An arginine projects from a helix of the target, a copper ion binding protein from Actinomycetes, placing a positive charge beside a small hydrophobic patch and the edge of a β-strand. The binder is a nanobody modeled against this surface. All effects on binding described here are estimated from computed structures, and none has been tested by experiment.

The target sequence is: MMKNTPRTFVGTATFRVNNMSCGHCERALVQEISQVDGVDQVIVDLPNGTVTVVAARPVDRADIAAAVEEAGYALLP

The starting nanobody is: EVQLLESGGGLVQPGGSLRLSCAASGRDLSGDDMAWFRQAPGKERELVSEILGSGGTTYADSVKGRFTISRDNSKNTLYLQMNSLKPEDTAVYYCNAFYASPTRVAAYWGQGTLVTVSS

In silico complex, binder last:
Amino acid sequence: MMKNTPRTFVGTATFRVNNMSCGHCERALVQEISQVDGVDQVIVDLPNGTVTVVAARPVDRADIAAAVEEAGYALLP
Amino acid sequence: EVQLLESGGGLVQPGGSLRLSCAASGRDLSGDDMAWFRQAPGKERELVSEILGSGGTTYADSVKGRFTISRDNSKNTLYLQMNSLKPEDTAVYYCNAFYASPTRVAAYWGQGTLVTVSS
Repeated sequence: MMKNTPRTFVGTATFRVNNMSCGHCERALVQEISQVDGVDQVIVDLPNGTVTVVAARPVDRADIAAAVEEAGYALLP
Repeated sequence: EVQLLESGGGLVQPGGSLRLSCAASGRDLSGDDMAWFRQAPGKERELVSEILGSGGTTYADSVKGRFTISRDNSKNTLYLQMNSLKPEDTAVYYCNAFYASPTRVAAYWGQGTLVTVSS
């Protein structure tokens, strides 16, 4: 089980994502995450395979996971 | 660090005009792709218009011929001129900036400005 990770977050959270390849390929990922209510910024670090999300209001981590899946990617544990 | 602040929304009659502004701060965004999105109640946020860092523009079919996107890089500001407004244009309008490089992709959003088109 995941230890002590709240379901929702405000402020900054970083997620690991599989199969990141290039900046232009990741536009759909950024667009899908941006549609989650409460998200102000989405920052992808391609060498490290991470997405940092900045939330102005509470955001459900499950909604981030769904957005990542809609874009054709998957969160890593 | 990057902040986007929209203004210019309000209540307007059908057929009227509004000009939206998005003041950017934190860095020079002249190289970023910038865009206006809108979201009506109960609907997903949709792209209205985009202006690329290289200068190219695109428009959603529903706004072509009525809306004009522009930017003033000396003021770090994005504009949307909205003419011939219709009730279906009612939405919160959001400013967006998009940055991409071989190592980093980022999207930034403003808080939005409400446009209401109603008699």

Residues are numbered sequentially along each chain, without an antibody numbering scheme. The arginine, target Arg27, forms salt bridges with Asp33 in the nanobody's CDR1 and Glu50 in its CDR2, while Phe98 of CDR3 rests against both Arg27 and target Val30. Further along, the nanobody runs beside the target strand, with Thr103, Val105, Ala107 and framework Trp109 making backbone hydrogen bonds to target Leu46, Val44, Val42 and Asp40, respectively.

The first step combines the nanobody mutations E50P and S101T and is predicted to weaken binding greatly. The variant cannot be placed reliably on the target. Ser101 only grazes the target beforehand, so the likelier cause is the proline, which cannot replace the salt bridge from Glu50 to target Arg27 and may distort the backbone.

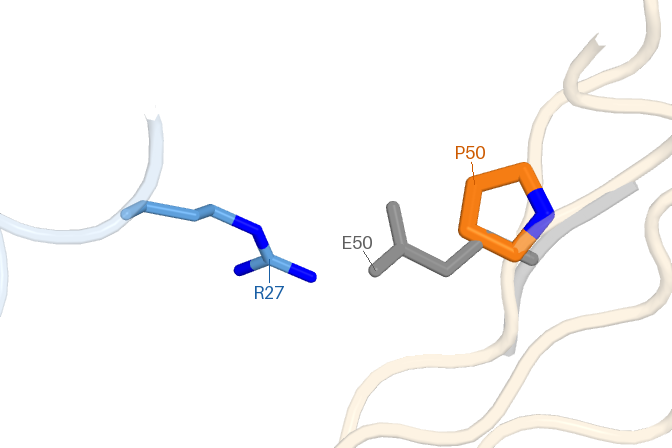
E50P is laid onto the earlier design's pose near target Arg27, with the old side chain in gray, the new one in orange and the target in blue. Each close-up shows one of several predicted models, with close polar atoms joined by dashes; the text follows the consensus of the predictions, so the two can differ.

Together, the CDR3 mutations F98M, T103Y and Y108H are expected to reduce affinity. They replace the phenyl ring against target Arg27 and Val30, the threonine against Pro47 and the tyrosine against Gln41. No dependable pose emerges to show which change matters, and the starting design is kept.

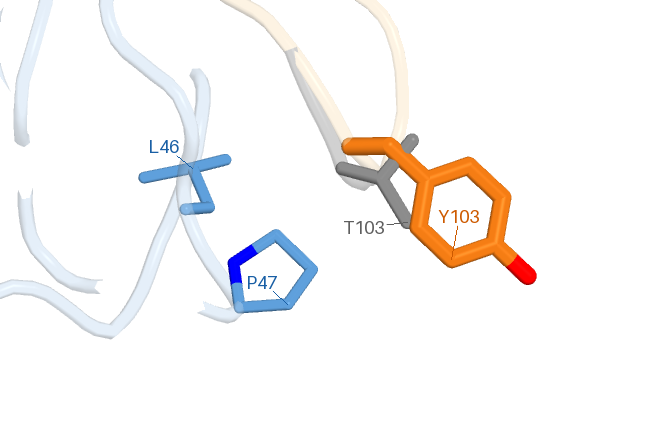
T103Y is shown beside target Leu46 and Pro47.

Pairing S54G in CDR2 with A107M in CDR3 is predicted to strengthen binding. Position 54 has no lasting target contact before or after. Met107 keeps the backbone bond to target Val42 and reaches Val30 and Gln31 on the helix, plausibly covering surface that alanine leaves open. Nanobody Tyr108 also gains contact with target Ile43, and framework Gln111 hydrogen-bonds to target Asp40. This becomes the best design so far.

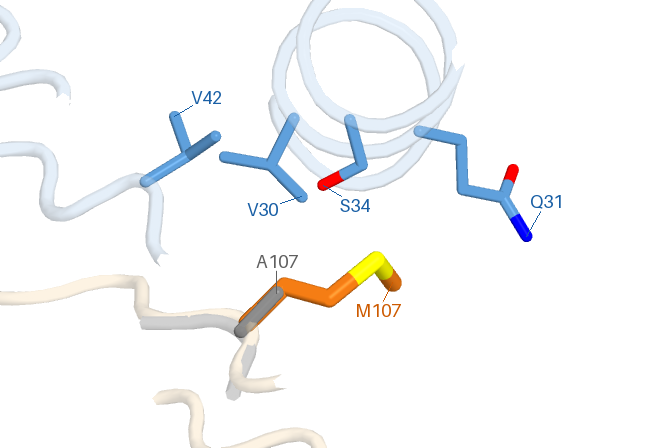
A107M is shown with target Val30, Gln31, Ser34 and Val42.

On this background, F98T, A100D, V105W and Y108E are expected to reduce affinity sharply. Val105 sits among target Gly23, Glu26, Val30 and Val44, where tryptophan may be too large, and threonine offers Arg27 much less surface than Phe98 does. Both explanations are inferences, since the variant's placement is uncertain.

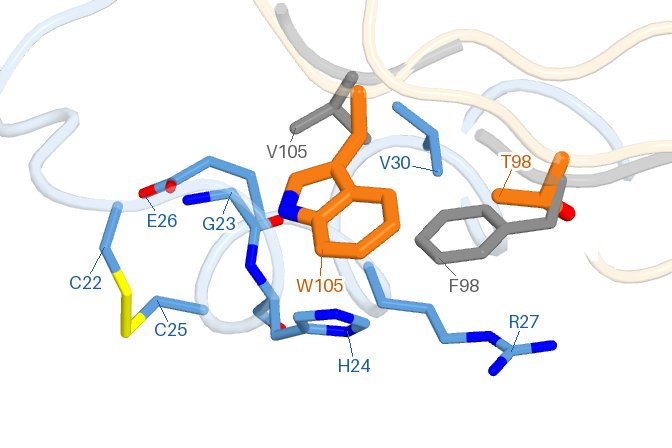
V105W and F98T are laid onto the earlier pose near target Gly23, Glu26, Arg27 and Val30.

The next step, F98Y, A100K, R104Y and A106T, is predicted to weaken binding substantially. Lys100 gains a salt bridge to target Glu26, and Thr106 still meets Ile43. However, Tyr98 loses the contact with target Val30, and Tyr104 gives up the arginine's packing against Ile43. Nanobody Tyr108 and Trp109 also lose packing along the strand, suggesting that the new charge pair cannot offset a looser fit.

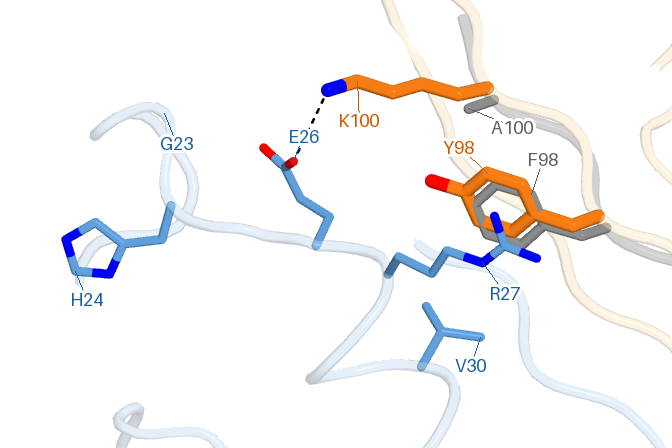
F98Y and A100K are shown with target Gly23, His24, Glu26, Arg27 and Val30.

A large drop in affinity is expected from F98W, A100M, V105M and M107L. The original residues at 98, 105 and 107 all meet target Val30, so reshaping them together may crowd that patch even though the replacements are hydrophobic. The model offers no trustworthy arrangement in which to check this.

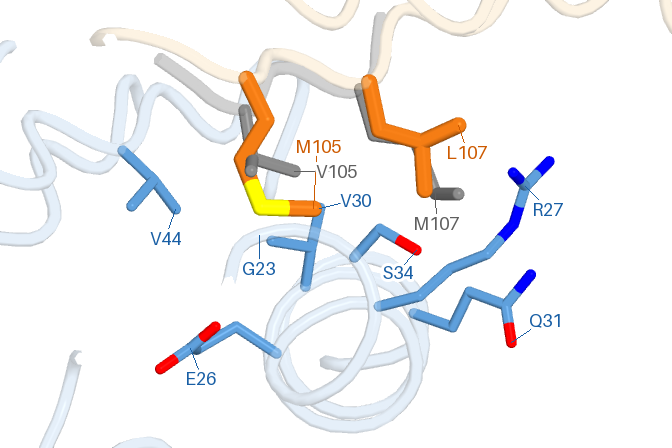
V105M and M107L are shown near target Glu26, Val30, Gln31 and Val44.

With P102N and A106V in CDR3, binding is predicted to weaken markedly, and the pose is unresolved. Pro102 only brushes target Leu46 but may hold the loop in shape. Ala106 lies against target Ile43, where a branched side chain could disturb the pairing of the strands.

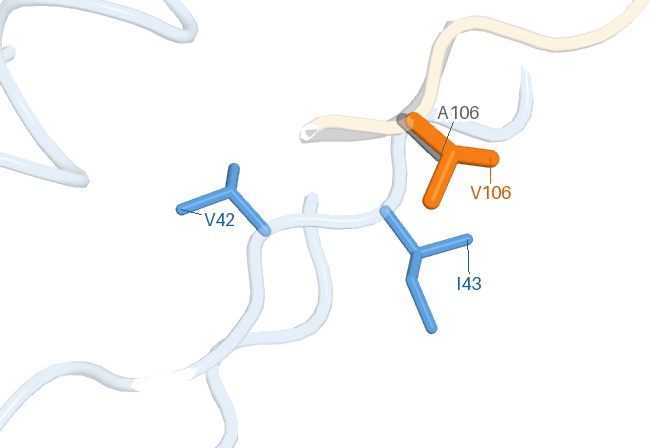
A106V is shown beside target Val42 and Ile43.

Introducing D33L, F98Y, V105T and A106F is expected to reduce affinity severely. Asp33 touches target Arg27 only lightly at this stage, but leucine removes its complementary charge. Thr105 brings a hydroxyl to a position packed against target Val30 and Val44, and Phe106 adds bulk by Ile43. Any of these could contribute, as no reliable complex is obtained.

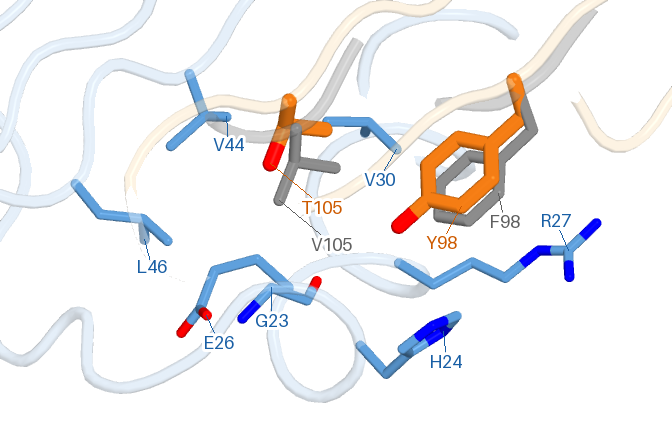
V105T and F98Y are laid onto the earlier pose near target Glu26, Arg27, Val30 and Val44.

The combination of D33S, F98M, T103W and Y108F is predicted to weaken binding greatly. It removes both an acid and an aromatic ring from around target Arg27, enlarges the residue on Pro47, and takes the hydroxyl off the ring lying on Gln41 and Ile43. Poorer accommodation of the arginine is plausible, though the new contacts cannot be established.

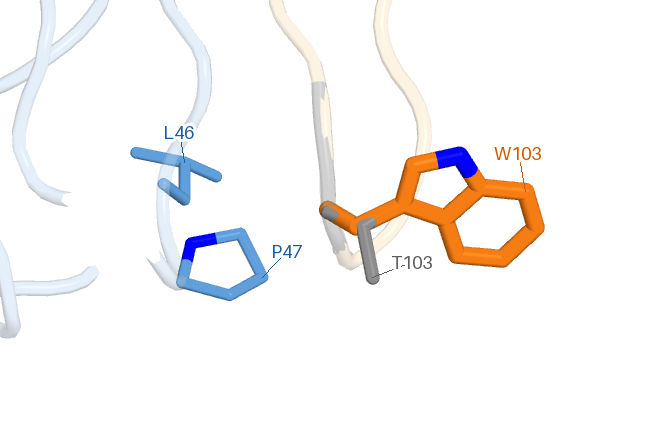
T103W is shown beside target Leu46 and Pro47.

For F98W, S101G, R104H and A106S, the expected result is much lower affinity. Arg104 and Ala106 both lie against target Ile43, and histidine and serine may cover that nonpolar side chain less well, while glycine could loosen the loop. The variant has no well-defined position on the target.

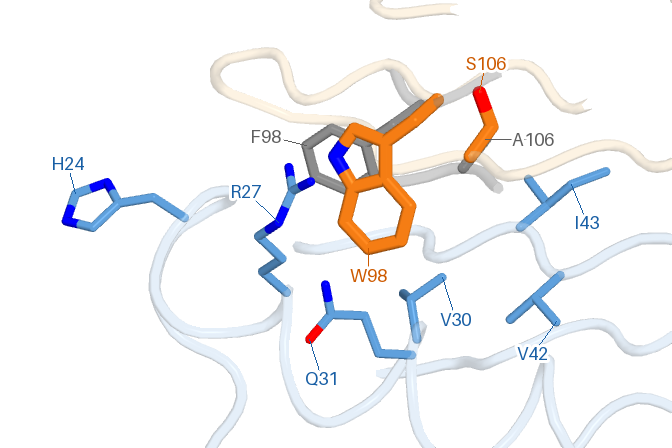
F98W and A106S are shown near target Arg27, Val30, Gln31 and Ile43.

When F98W is paired with Y108Q, predicted binding is essentially unchanged. Trp98 retains contact with target Arg27 and Val30 and extends to Gln31, while Gln108 gives up Ile43 but hydrogen-bonds to Gln41. Elsewhere, nanobody Tyr99 replaces Val2 as a partner of target Gln41, and Glu50 loses its salt bridge. Gains and losses appear to cancel, so tryptophan can be accommodated at 98, but neither mutation is carried forward.

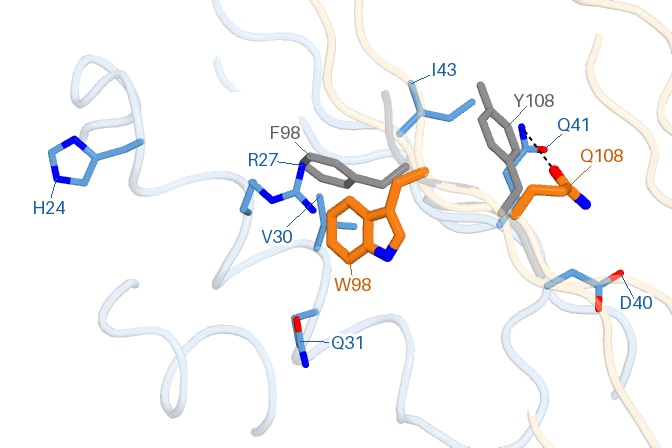
F98W and Y108Q are shown near target Arg27, Val30, Gln31, Gln41 and Ile43.

Combining F98W with S101P and T103S is predicted to weaken binding considerably and leaves the pose in doubt. Because Trp98 is tolerated in the previous step, suspicion falls on its companions. Proline at 101 may bend the loop unfavorably, and serine lacks the methyl group that Thr103 can offer target Pro47.

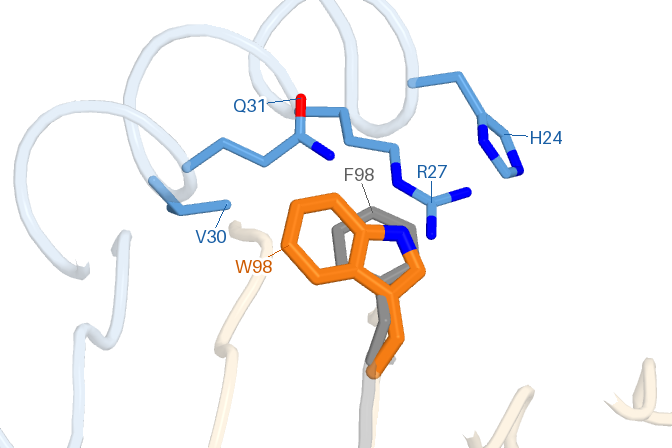
F98W is laid onto the earlier pose near target His24, Arg27, Val30 and Gln31.

The mutations L29F in CDR1 and A100S and V105L in CDR3 are expected to enhance affinity. Neither Phe29 nor Ser100 contacts the target consistently. Leu105 keeps the backbone bond to target Val44 and lies against Glu26 and Val30, though it no longer packs with Gly23 or Val44. Nanobody Met107 shifts from target Gln31 to Ser34, Phe98 leaves Val30, and the Glu50 salt bridge drops out. These contacts do not readily explain the gain, but all three mutations enter the best design so far.

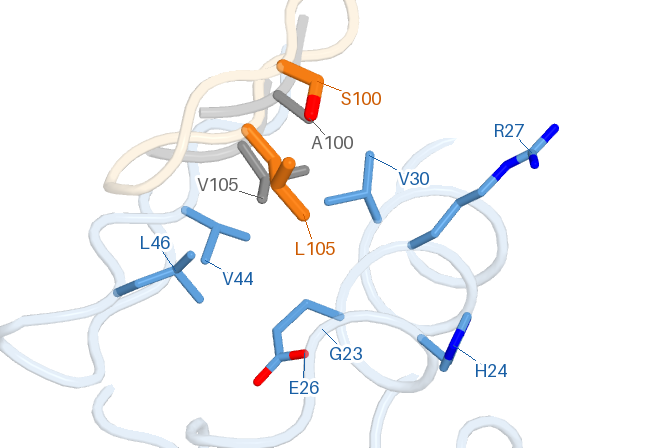
V105L and A100S are shown near target Gly23, His24, Glu26, Val30 and Val44.

From there, P102L with M107Q is predicted to weaken binding sharply, with no credible pose. Glutamine is about as long as methionine, but its polar amide is probably a poorer partner for target Val30. Losing the proline near target Leu46 may also relax the loop.

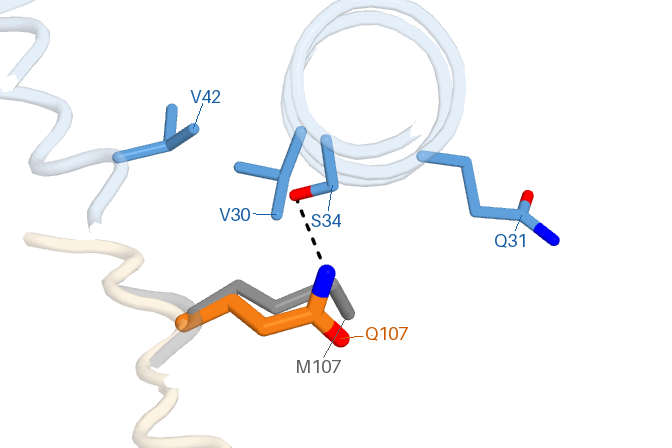
M107Q is shown with target Val30, Gln31, Ser34 and Val42.

A step comprising T103W, A106I and M107F is expected to reduce affinity greatly. Yet Trp103 still meets target Pro47, Ile106 still meets Ile43, and Phe107 covers Val30, Gln31 and Ser34. Nanobody Asp33 and Glu50 even regain their salt bridges to Arg27, although Val2 loses its hydrogen bond to Gln41. The contacts leave the result unexplained, with strain from the larger side chains one possibility.

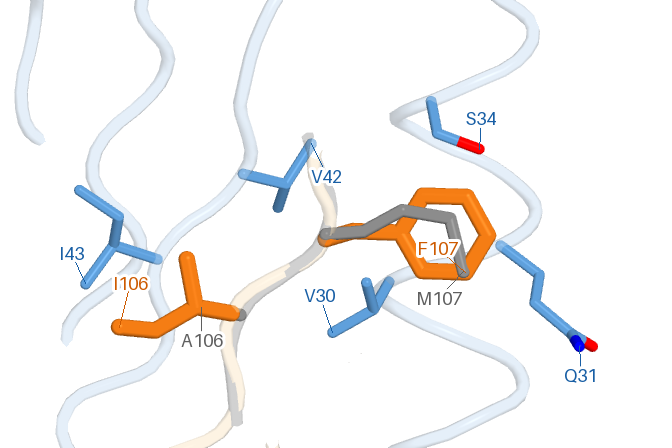
M107F and A106I are shown with target Val30, Gln31, Ser34, Val42 and Ile43.

Across the three CDRs, D32N, L52T, T103V and R104E are together predicted to strengthen binding. Positions 32 and 52 make no persistent target contact in either form. Val103 preserves the backbone bond to target Leu46 and offers Pro47 a wholly nonpolar side chain, which may suit the ring better. Glu104 rests on target Ile43 as arginine did, suggesting that this contact uses the side chain's carbon stem. Nanobody Asp33 regains its salt bridge to Arg27, Met107 recovers Gln31, and Trp109 hydrogen-bonds to the backbone of Ser34. All four mutations are kept, although their contributions cannot be separated.

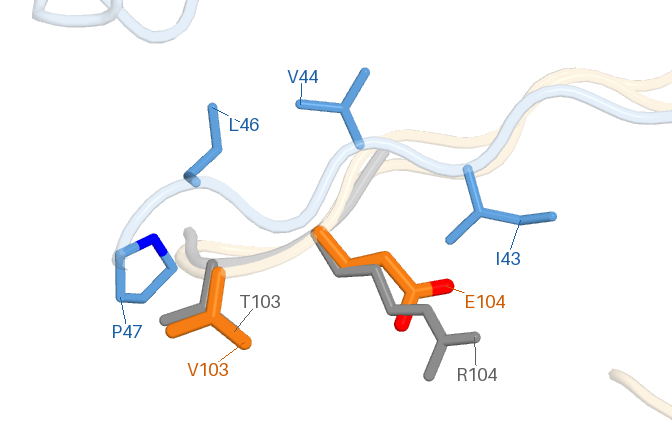
T103V and R104E are shown with target Ile43, Val44, Leu46 and Pro47.

Adding P102I and Y108S is expected to reduce affinity substantially. Ile102 skims target Leu46 much as proline does, whereas Ser108 is too short to reproduce the tyrosine's packing against Gln41. Neighboring Trp109 also loses its packing against target Asp40, so this end of the paired strands appears to loosen.

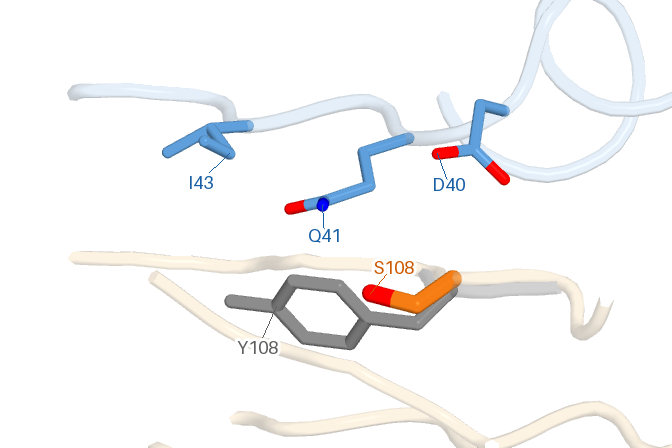
Y108S is shown with target Asp40, Gln41 and Ile43.

The best design overall carries L29F, D32N, L52T, S54G, A100S, T103V, R104E, V105L and A107M. It is predicted to bind far more strongly than the starting nanobody, and its confidently modeled interface includes salt bridges from both Asp33 and Glu50 to target Arg27.

Its sequence is: EVQLLESGGGLVQPGGSLRLSCAASGRDFSGNDMAWFRQAPGKERELVSEITGGGGTTYADSVKGRFTISRDNSKNTLYLQMNSLKPEDTAVYYCNAFYSSPVELAMYWGQGTLVTVSS

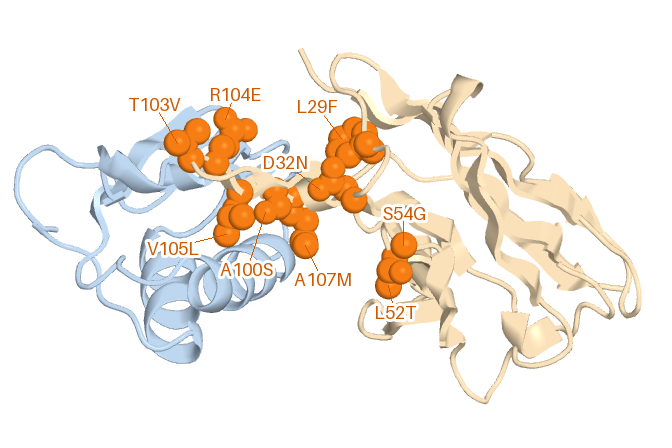
The whole final complex is shown with the target in pale blue, the nanobody in pale orange and the side chains that differ from the start as orange spheres.

Against this target, the predictions favor a binder that pairs its backbone with the strand edge through positions 103, 105, 107 and 109, and that surrounds target Arg27 with acids at 33 and 50 and an aromatic ring at 98. They favor moderately sized hydrophobic side chains along the paired segment, with valine at 103 against target Pro47, and leucine at 105 and methionine at 107 against Val30. Position 104 accepts a long side chain of either charge over target Ile43, and position 108 does best with one able to engage Gln41, such as tyrosine or perhaps glutamine.

The predictions argue against replacing binder Pro102 or Ala106, placing aromatic bulk at 103, 105 or 107, or introducing polar groups at 105 or 107. Every such variant fares worse, although each also carries other mutations. Added contacts alone do not ensure better predicted binding, which seems to depend on side chains filling the space beside the helix without disturbing the paired strands.